Engineer: How does a nanobody grip a surface that mixes exposed hydrophobic side chains with acidic helices and lysine-bearing strands? The target is a UspA domain-containing protein from Actiniaria.

Target sequence: MSEEPKKSRVVIAVDGSEHSDRAFDFYSKSMHRKDDEVLLIHANDFADRHTQEHHHNVATVESLDRWLERCTKESKKLLSSFEKKCKENKFNCKLFTKIGKPGEVICEFMEEKNADQIVLGCRGQDTLRRTLMGSVSDYCIRHATKPVTVVPPPNRESHGFINRANNAD

Starting nanobody: QVQLVESGGGLVQAGGSLRLSCTASGRTDSISQMAWFRQAPGKEREFLATVFFLRGTTYYMDSVKGRFTISRDKGKNTVYLQMDSLKPEDTAVYYCTADDDGEPSKFYWGQGTQVTVSS

This is the structural model for those sequences.
């Protein structure tokens, strides 16, 4: 009589960047275990998005359904691409969209789902001055109560990823 | 399967205060986040604030930070929006939302409550 192996619930945060693609690929190739449940999450930070995409002078009234569909369209498209990868690898996965700052959203989501770990990427050019630590990964490392795996870019300059303790700038 | 009912809207003088509430009913066991949006006449719908029910973590738009306070009563599946120092530009229909962690995630929307701020 076989016993069920311990199920690992792994949160993977995605944001449409090559960094989140690399994080997923690393998990898929190097971390995944047979019974893992992959929880794919995208955080919609409407504050930043609203400021960048505001239409300046056209007075239009949009139905609630149309507005919701437009605001989630990009999130849905993004998550569908990762769901496809999960299906091809026969991973057990679930998709989530939340509202708020990504770091806060990810940490709150982990507590609500009683997840076992987080896998996320770091930002590209913005993270070179702080090496590993984009704002999202920094927040997660400082606030998560479970293991955090941060996947760096493959071609990082040697001095840009050296030492958190010796951040010169 | 989730119904949202907003209340507390009305007419108020500039500089005044209002407290909105929104109660979720139905299948509420997977509600993890509630939020407030608003839509002024002729403008796009605007996100204002959200609260996560487990830990009470909040997030605010800069335009209302310091004047509006979101809070929740987890036991009643209710979210509140305390609005202080109201301005005529706060005049809008205010909408409550709730996030259901089913598959896939789904936001539920209330019918809205009118807030009118006069000079």
């Amino acid at each position: 009589m076989s016993e069920e192996p311990k199920k690992s619930r792994v949160v993977i945060a995605v944001d449409g960047s090559e960094h989140s693609d690399r994080a997923f690929d690393f998990y898929s190739k190097s971390m995944h275990r047979k019974d893992d449940e992959v929880l794919l999450i995208h955080a919609n930070d409407f504050a930043d998005r609203h400021t960048q995409e505001h239409h300046h002078n056209v007075a239009t009234v949009e139905s609630l359904d149309r507005w919701l569909e437009r605001c989630t369209k990009e999130s849905k498209k993004l998550l569908s691409s990762f769901e496809k990868k999960c299906k091809e690898n026969k991973f057990n996965c679930k998709l989530f969209t939340k509202i708020g700052k990504p770091g806060e959203v990810i940490c709150e989501f982990m507590e609500e789902k009683n997840a076992d770990q987080i896998v996320l990427g770091c930002r590209g050019q913005d993270t070179l001055r702080r090496t590993l630590m984009g704002s999202v990964s920094d927040y997660c490392i400082r606030h998560a109560t479970k293991p955090v795996t941060v996947v760096p870019p493959p071609n990082r300059e040697s001095h840009g990823f050296i030492n958190r303790a010796n951040n010169a700038d | 399967q989730v119904q949202l009912v907003e209340s507390g809207g009305g007419l108020v003088q500039a500089g005044g205060s209002l407290r909105l509430s929104c109660t979720a009913s139905g299948r509420t066991d997977s509600i993890s986040q509630m939020a407030w949006f608003r839509q002024a006449p002729g403008k796009e719908r605007e996100f204002l604030a959200t609260v996560f029910f487990l830990r009470g973590t909040t997030y605010y738009m800069d335009s209302v930070k310091g004047r509006f306070t979101i809070s929740r009563d987890k036991g009643k599946n209710t979210v509140y929006l305390q609005m202080d120092s109201l301005k005529p530009e706060d005049t809008a229909v205010y909408y409550c939302t709730a996030d259901d962690d089913g598959e896939p995630s789904k936001f539920y929307w209330g019918q809205g409550t009118q807030v009118t701020v006069s000079s």

Analyst: It has to cover the nonpolar patches while giving nearby charges suitable partners. All structures and outcomes here are computed, not measured, with each substitution's effect inferred from a predicted complex. Numbering is sequential along each chain, not an antibody scheme.

Engineer: Take the binder substitutions F52L/P104G. In CDR2, F52 rests against target V105 and E108; in CDR3, P104 grazes target L95.

Analyst: The pair is computed to be favorable and becomes the current lead. Both positions keep their partners, but the pose shifts, and binder L54 gains a backbone hydrogen bond to target E108. A smaller side chain and a more flexible loop may ease the fit.

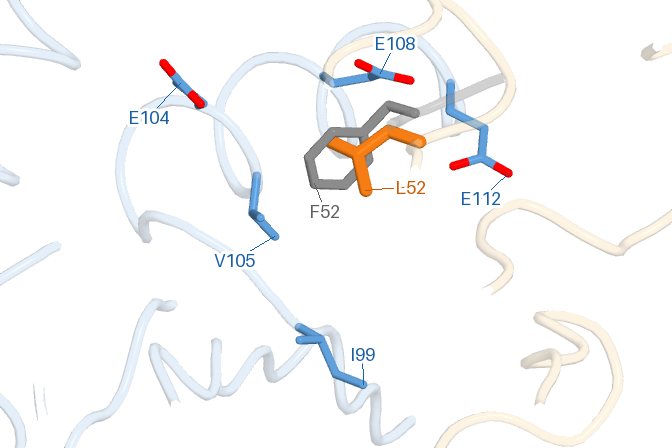
F52L near target V105 and E108, with the old side chain gray, the new orange and target residues blue. Dashes in these pictures mark polar contacts in a single prediction; the text goes by what most predictions agree on, which may be fewer bonds.

Engineer: What about L54R/D101Q? L54 lies against target E108, E111 and E112, and D101 forms salt bridges with target K98 and K113.

Analyst: The modelled interaction gets weaker. In a shifted pose, R54 pairs with target E111, but Q101 cannot keep the lysine salt bridges, which may cost more.

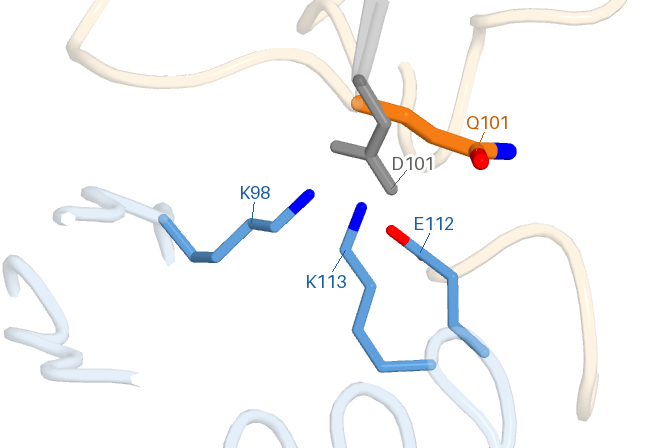
D101Q with target K98, E112 and K113.

Engineer: And L54P/D101E, at those same positions?

Analyst: That is computed to be unfavorable. E101 keeps the salt bridges, but the pose moves and P54 touches only target E112. Proline lacks a backbone NH, which may explain the lost bond to target E108.

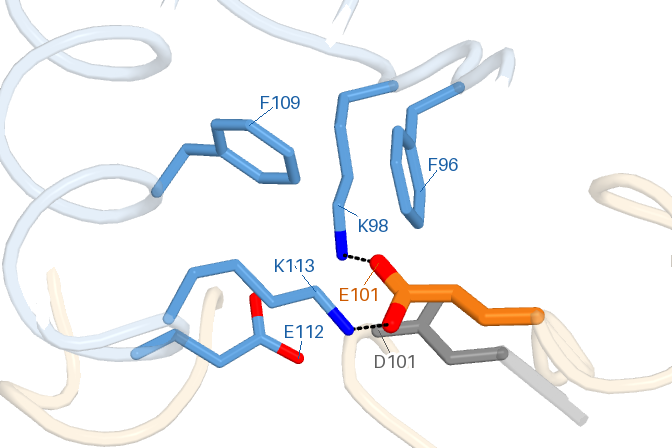
D101E with target F96, K98 and K113.

Engineer: Next is Q33E/R55I. Q33, in CDR1, touches target K98 and hydrogen-bonds to the I99 backbone. R55 contacts target E108 and pairs with E111.

Analyst: The modelled interaction strengthens, so both carry forward. E33 keeps those contacts, I55 gives up the salt bridge, and binder E103 gains one with target K94. Neither substitution can be credited alone.

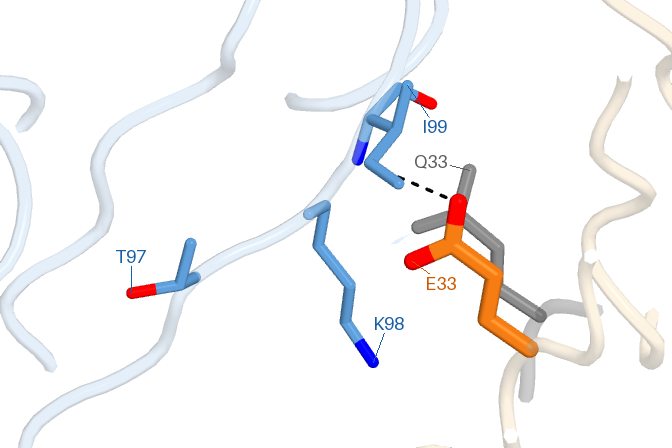
Q33E beside target K98 and I99.

Engineer: How does S32K/Y59F fare? S32 hydrogen-bonds to target K98. Y59 lies over target I99, G100 and K101, hydrogen-bonding to D45 and the F46 and A47 backbone.

Analyst: It is computed to be strongly unfavorable, with no reliable placement of the binder. Phenylalanine lacks tyrosine's hydroxyl, and lysine may repel target K98.

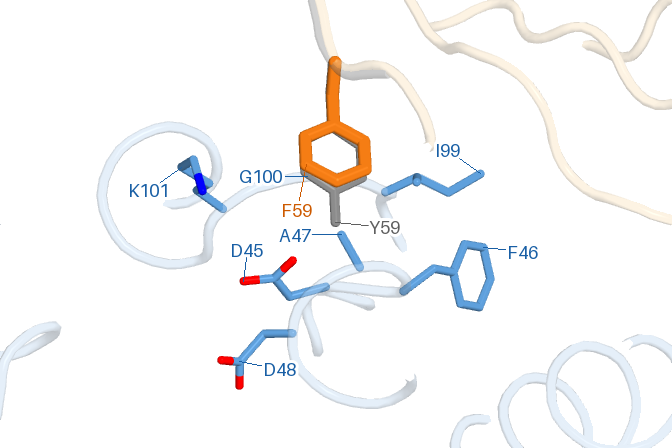
Y59F near target D45, F46 and A47.

Engineer: Consider L54F/G104D. L54 covers the target's helical glutamates, while G104 brushes target K94, L95 and F96.

Analyst: The modelled interaction weakens. F54 retains leucine's partners, and D104 finds no stable contact. Losing glycine's flexibility is a possible cause.

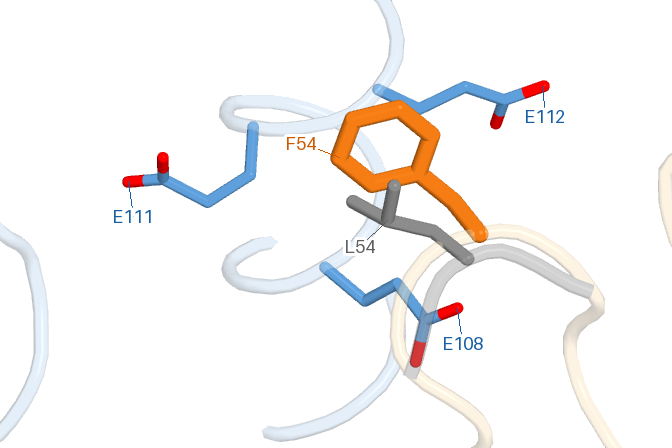
L54F against target E108, E111 and E112.

Engineer: What of S32H/Y59L, replacing the serine at target K98 and the tyrosine at the target's D45 loop?

Analyst: The modelled interaction is much weaker, and the binding mode becomes uncertain. Leucine offers neither ring nor hydroxyl, and histidine may crowd serine's spot.

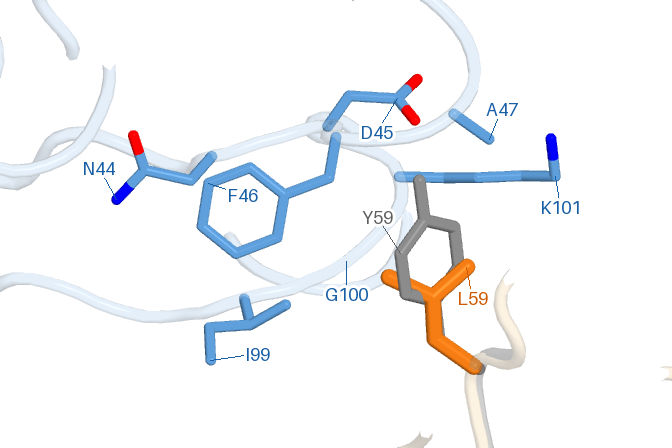
Y59L near target D45, F46, A47 and I99.

Engineer: And S32E/Y59W, at the same contacts?

Analyst: This is also computed to be very unfavorable, yielding no trustworthy complex. Glutamate could complement target K98, but tryptophan cannot reproduce tyrosine's hydrogen-bond geometry. These positions always change together, so either could be responsible.

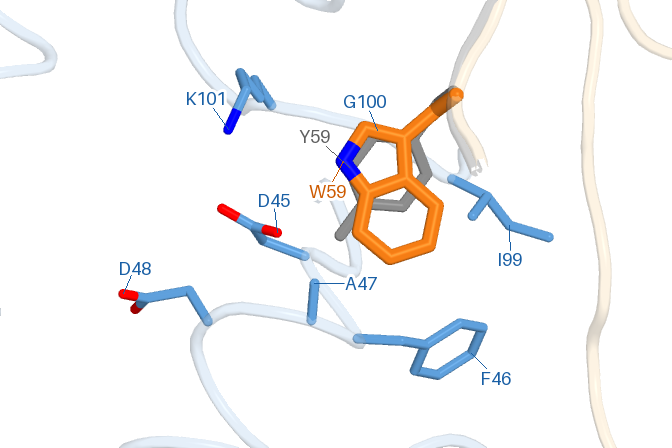
Y59W near target D45, F46, A47 and K101.

Engineer: Now T57K/E103Q. T57 touches target E104 and hydrogen-bonds to E108; binder E103 pairs with target K94.

Analyst: The modelled interaction gets far weaker. K57 reaches target E104 with a salt bridge but loses the E108 hydrogen bond, and Q103 keeps only a hydrogen bond to target K94. The new charge pair apparently cannot compensate.

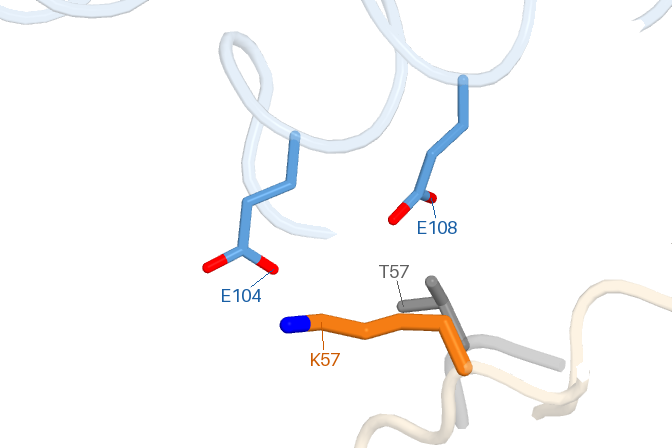
T57K with target E104 and E108.

Engineer: What happens with G104D/F107Y? G104 skims the target's K94 strand, and F107 sits against target T97.

Analyst: They are computed to be markedly unfavorable. D104 and Y107 hydrogen-bond to the backbone of target L95 and T97, respectively, so the contacts don't explain it. G104D recurs from an earlier setback, perhaps because it strains the loop.

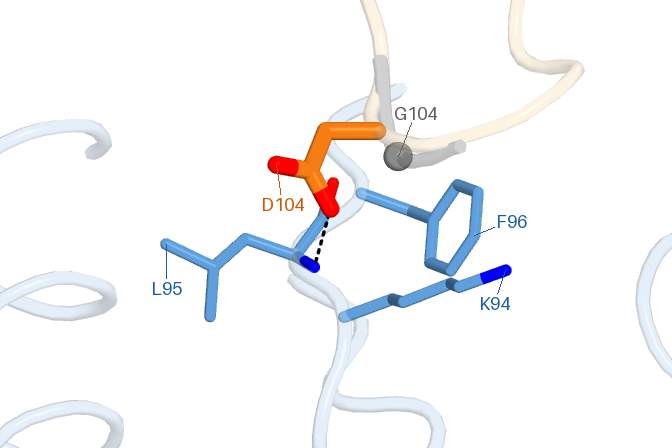
G104D beside target K94, L95 and F96.

Engineer: Then L54S/G102I? L54 spans target E108, E111 and E112; G102 hardly reaches target K94 and K113.

Analyst: The modelled interaction weakens sharply, and no dependable arrangement emerges. Serine would cover less of the helix, while isoleucine could restrict the CDR3 loop.

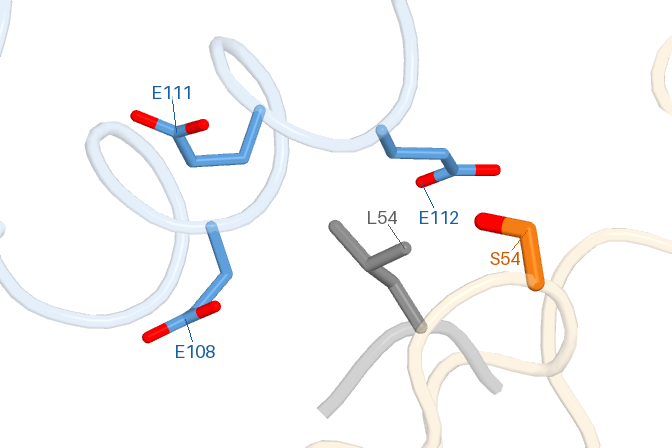
L54S near target E108, E111 and E112.

Engineer: Take I55R/S105G. I55 contacts target E108. S105 rests on target F96 and hydrogen-bonds to the L95 and T97 backbone.

Analyst: The result is computed to be highly unfavorable. R55 pairs with target E111, but the pose shifts and G105 loses the strand hydrogen bonds. Earlier leads accommodate R55, so suspicion falls on removing the serine.

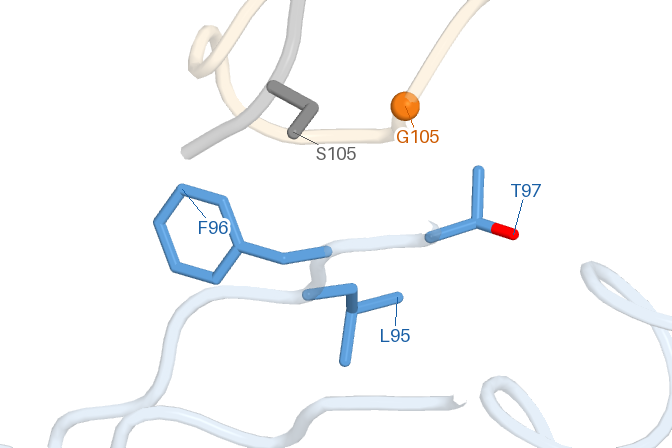
S105G beside target L95, F96 and T97.

Engineer: And L52N/L54R? These leucines lie along the target helix, L52 at V105 and E108, L54 from E108 to E112.

Analyst: The modelled interaction becomes much weaker, leaving the binder's position unresolved. Polar replacements probably sacrifice nonpolar contact with the valine and the glutamates' carbon stems.

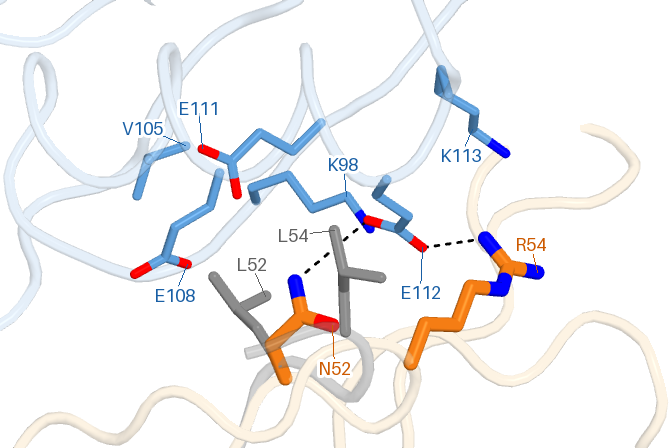
L52N/L54R near target V105, E108, E111 and E112.

Engineer: How about I55R/F107W, with I55 at target E108 and F107 at target T97?

Analyst: This is computed to be favorable and becomes the current lead. R55 regains its salt bridge to target E111, while W107 hydrogen-bonds to target T97 and reaches I99. The indole plausibly suits this spot by offering both a donor and a broad nonpolar face, though its share isn't isolated.

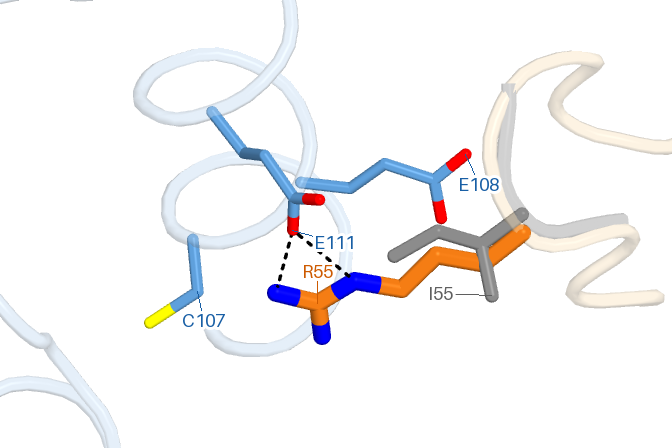
I55R with target E108 and E111.

Engineer: Next, E33Q/L54F. E33 touches target I99 and bonds to its backbone; L54 covers the target's glutamates.

Analyst: The modelled interaction is essentially unchanged, and the lead stays. Both residues preserve those contacts. This suggests that the charge at binder position 33 is dispensable, and that G104D caused the earlier setback with L54F.

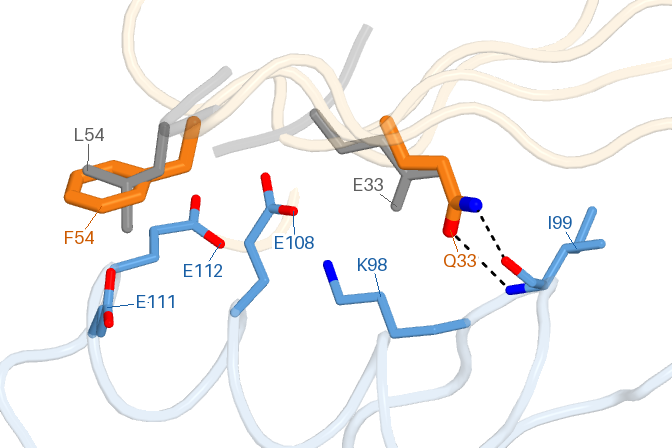
E33Q/L54F with target I99, E108, E111 and E112.

Engineer: What about E33M/E103Q, where E33 bonds to target I99 and E103 pairs with target K94?

Analyst: That is computed to be strongly unfavorable. M33 touches target K98 and I99 without the hydrogen bond, and Q103 has no lasting contact. Either loss could matter, although both steps containing E103Q fare very poorly.

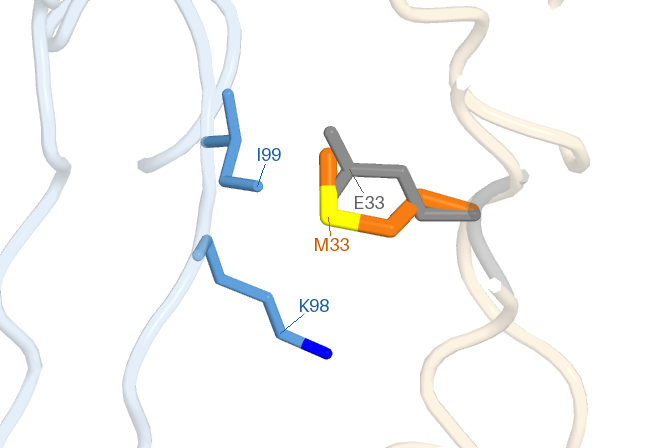
E33M beside target K98 and I99.

Engineer: And F53H/R55H? F53 only grazes target E108; R55 contacts it and pairs with target E111.

Analyst: The pair is computed to be about neutral, so the lead stands. H53 remains peripheral, and H55 hydrogen-bonds to target E111, apparently an adequate replacement for the salt bridge.

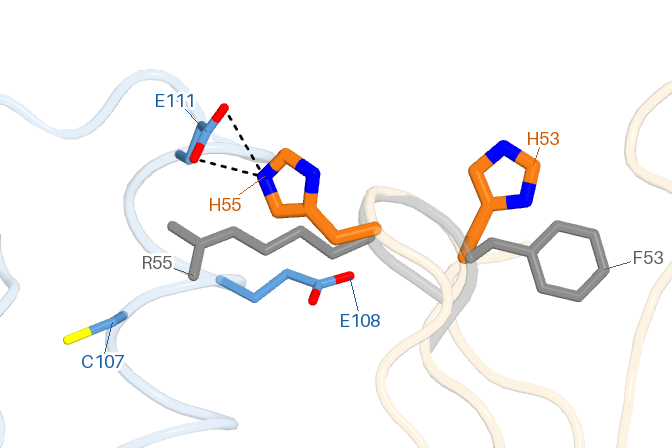
F53H/R55H near target E108 and E111.

Engineer: Which design comes out best overall?

Analyst: The one carrying Q33E/F52L/P104G/F107W, with R55 restored. Its modelled interaction is far stronger than the starting design's, and its interface is confidently predicted.

Final nanobody: QVQLVESGGGLVQAGGSLRLSCTASGRTDSISEMAWFRQAPGKEREFLATVLFLRGTTYYMDSVKGRFTISRDKGKNTVYLQMDSLKPEDTAVYYCTADDDGEGSKWYWGQGTQVTVSS

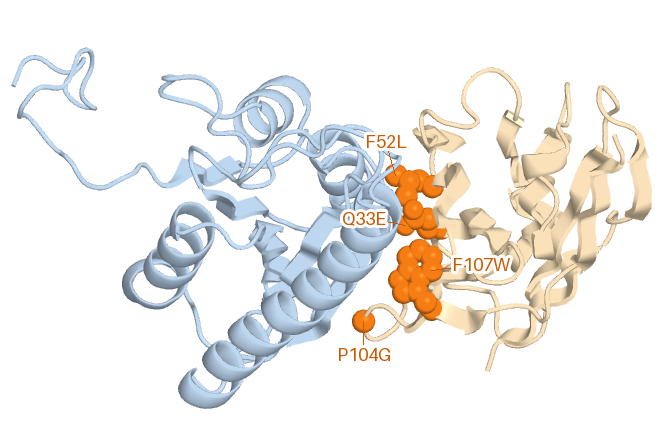
The final complex, with the target pale blue, the binder pale orange and side chains differing from the start as orange spheres.

Engineer: So what does this target want from a binder?

Analyst: The predictions favor surrounding target I99 with binder F37, F47, Y59 and W107, with glutamate or glutamine at binder position 33 bonding to its backbone. Binder Y59 also bonds to the target's D45 loop. Along the target helix, they favor leucine at binder 52, leucine or phenylalanine at 54, and T57 bonding to target E108; binder 55 is more permissive.

For target K94, K98 and K113, they favor the binder's acidic D99, D101 and E103, alongside S32. Binder S105 holds the target strand's backbone, next to a flexible G104.

They disfavor changing binder S32 and Y59 together, polar replacements for the CDR2 leucines, neutralizing the CDR3 acids, aspartate at 104 and glycine at 105. Because the substitutions come in pairs, each single-position preference remains an inference.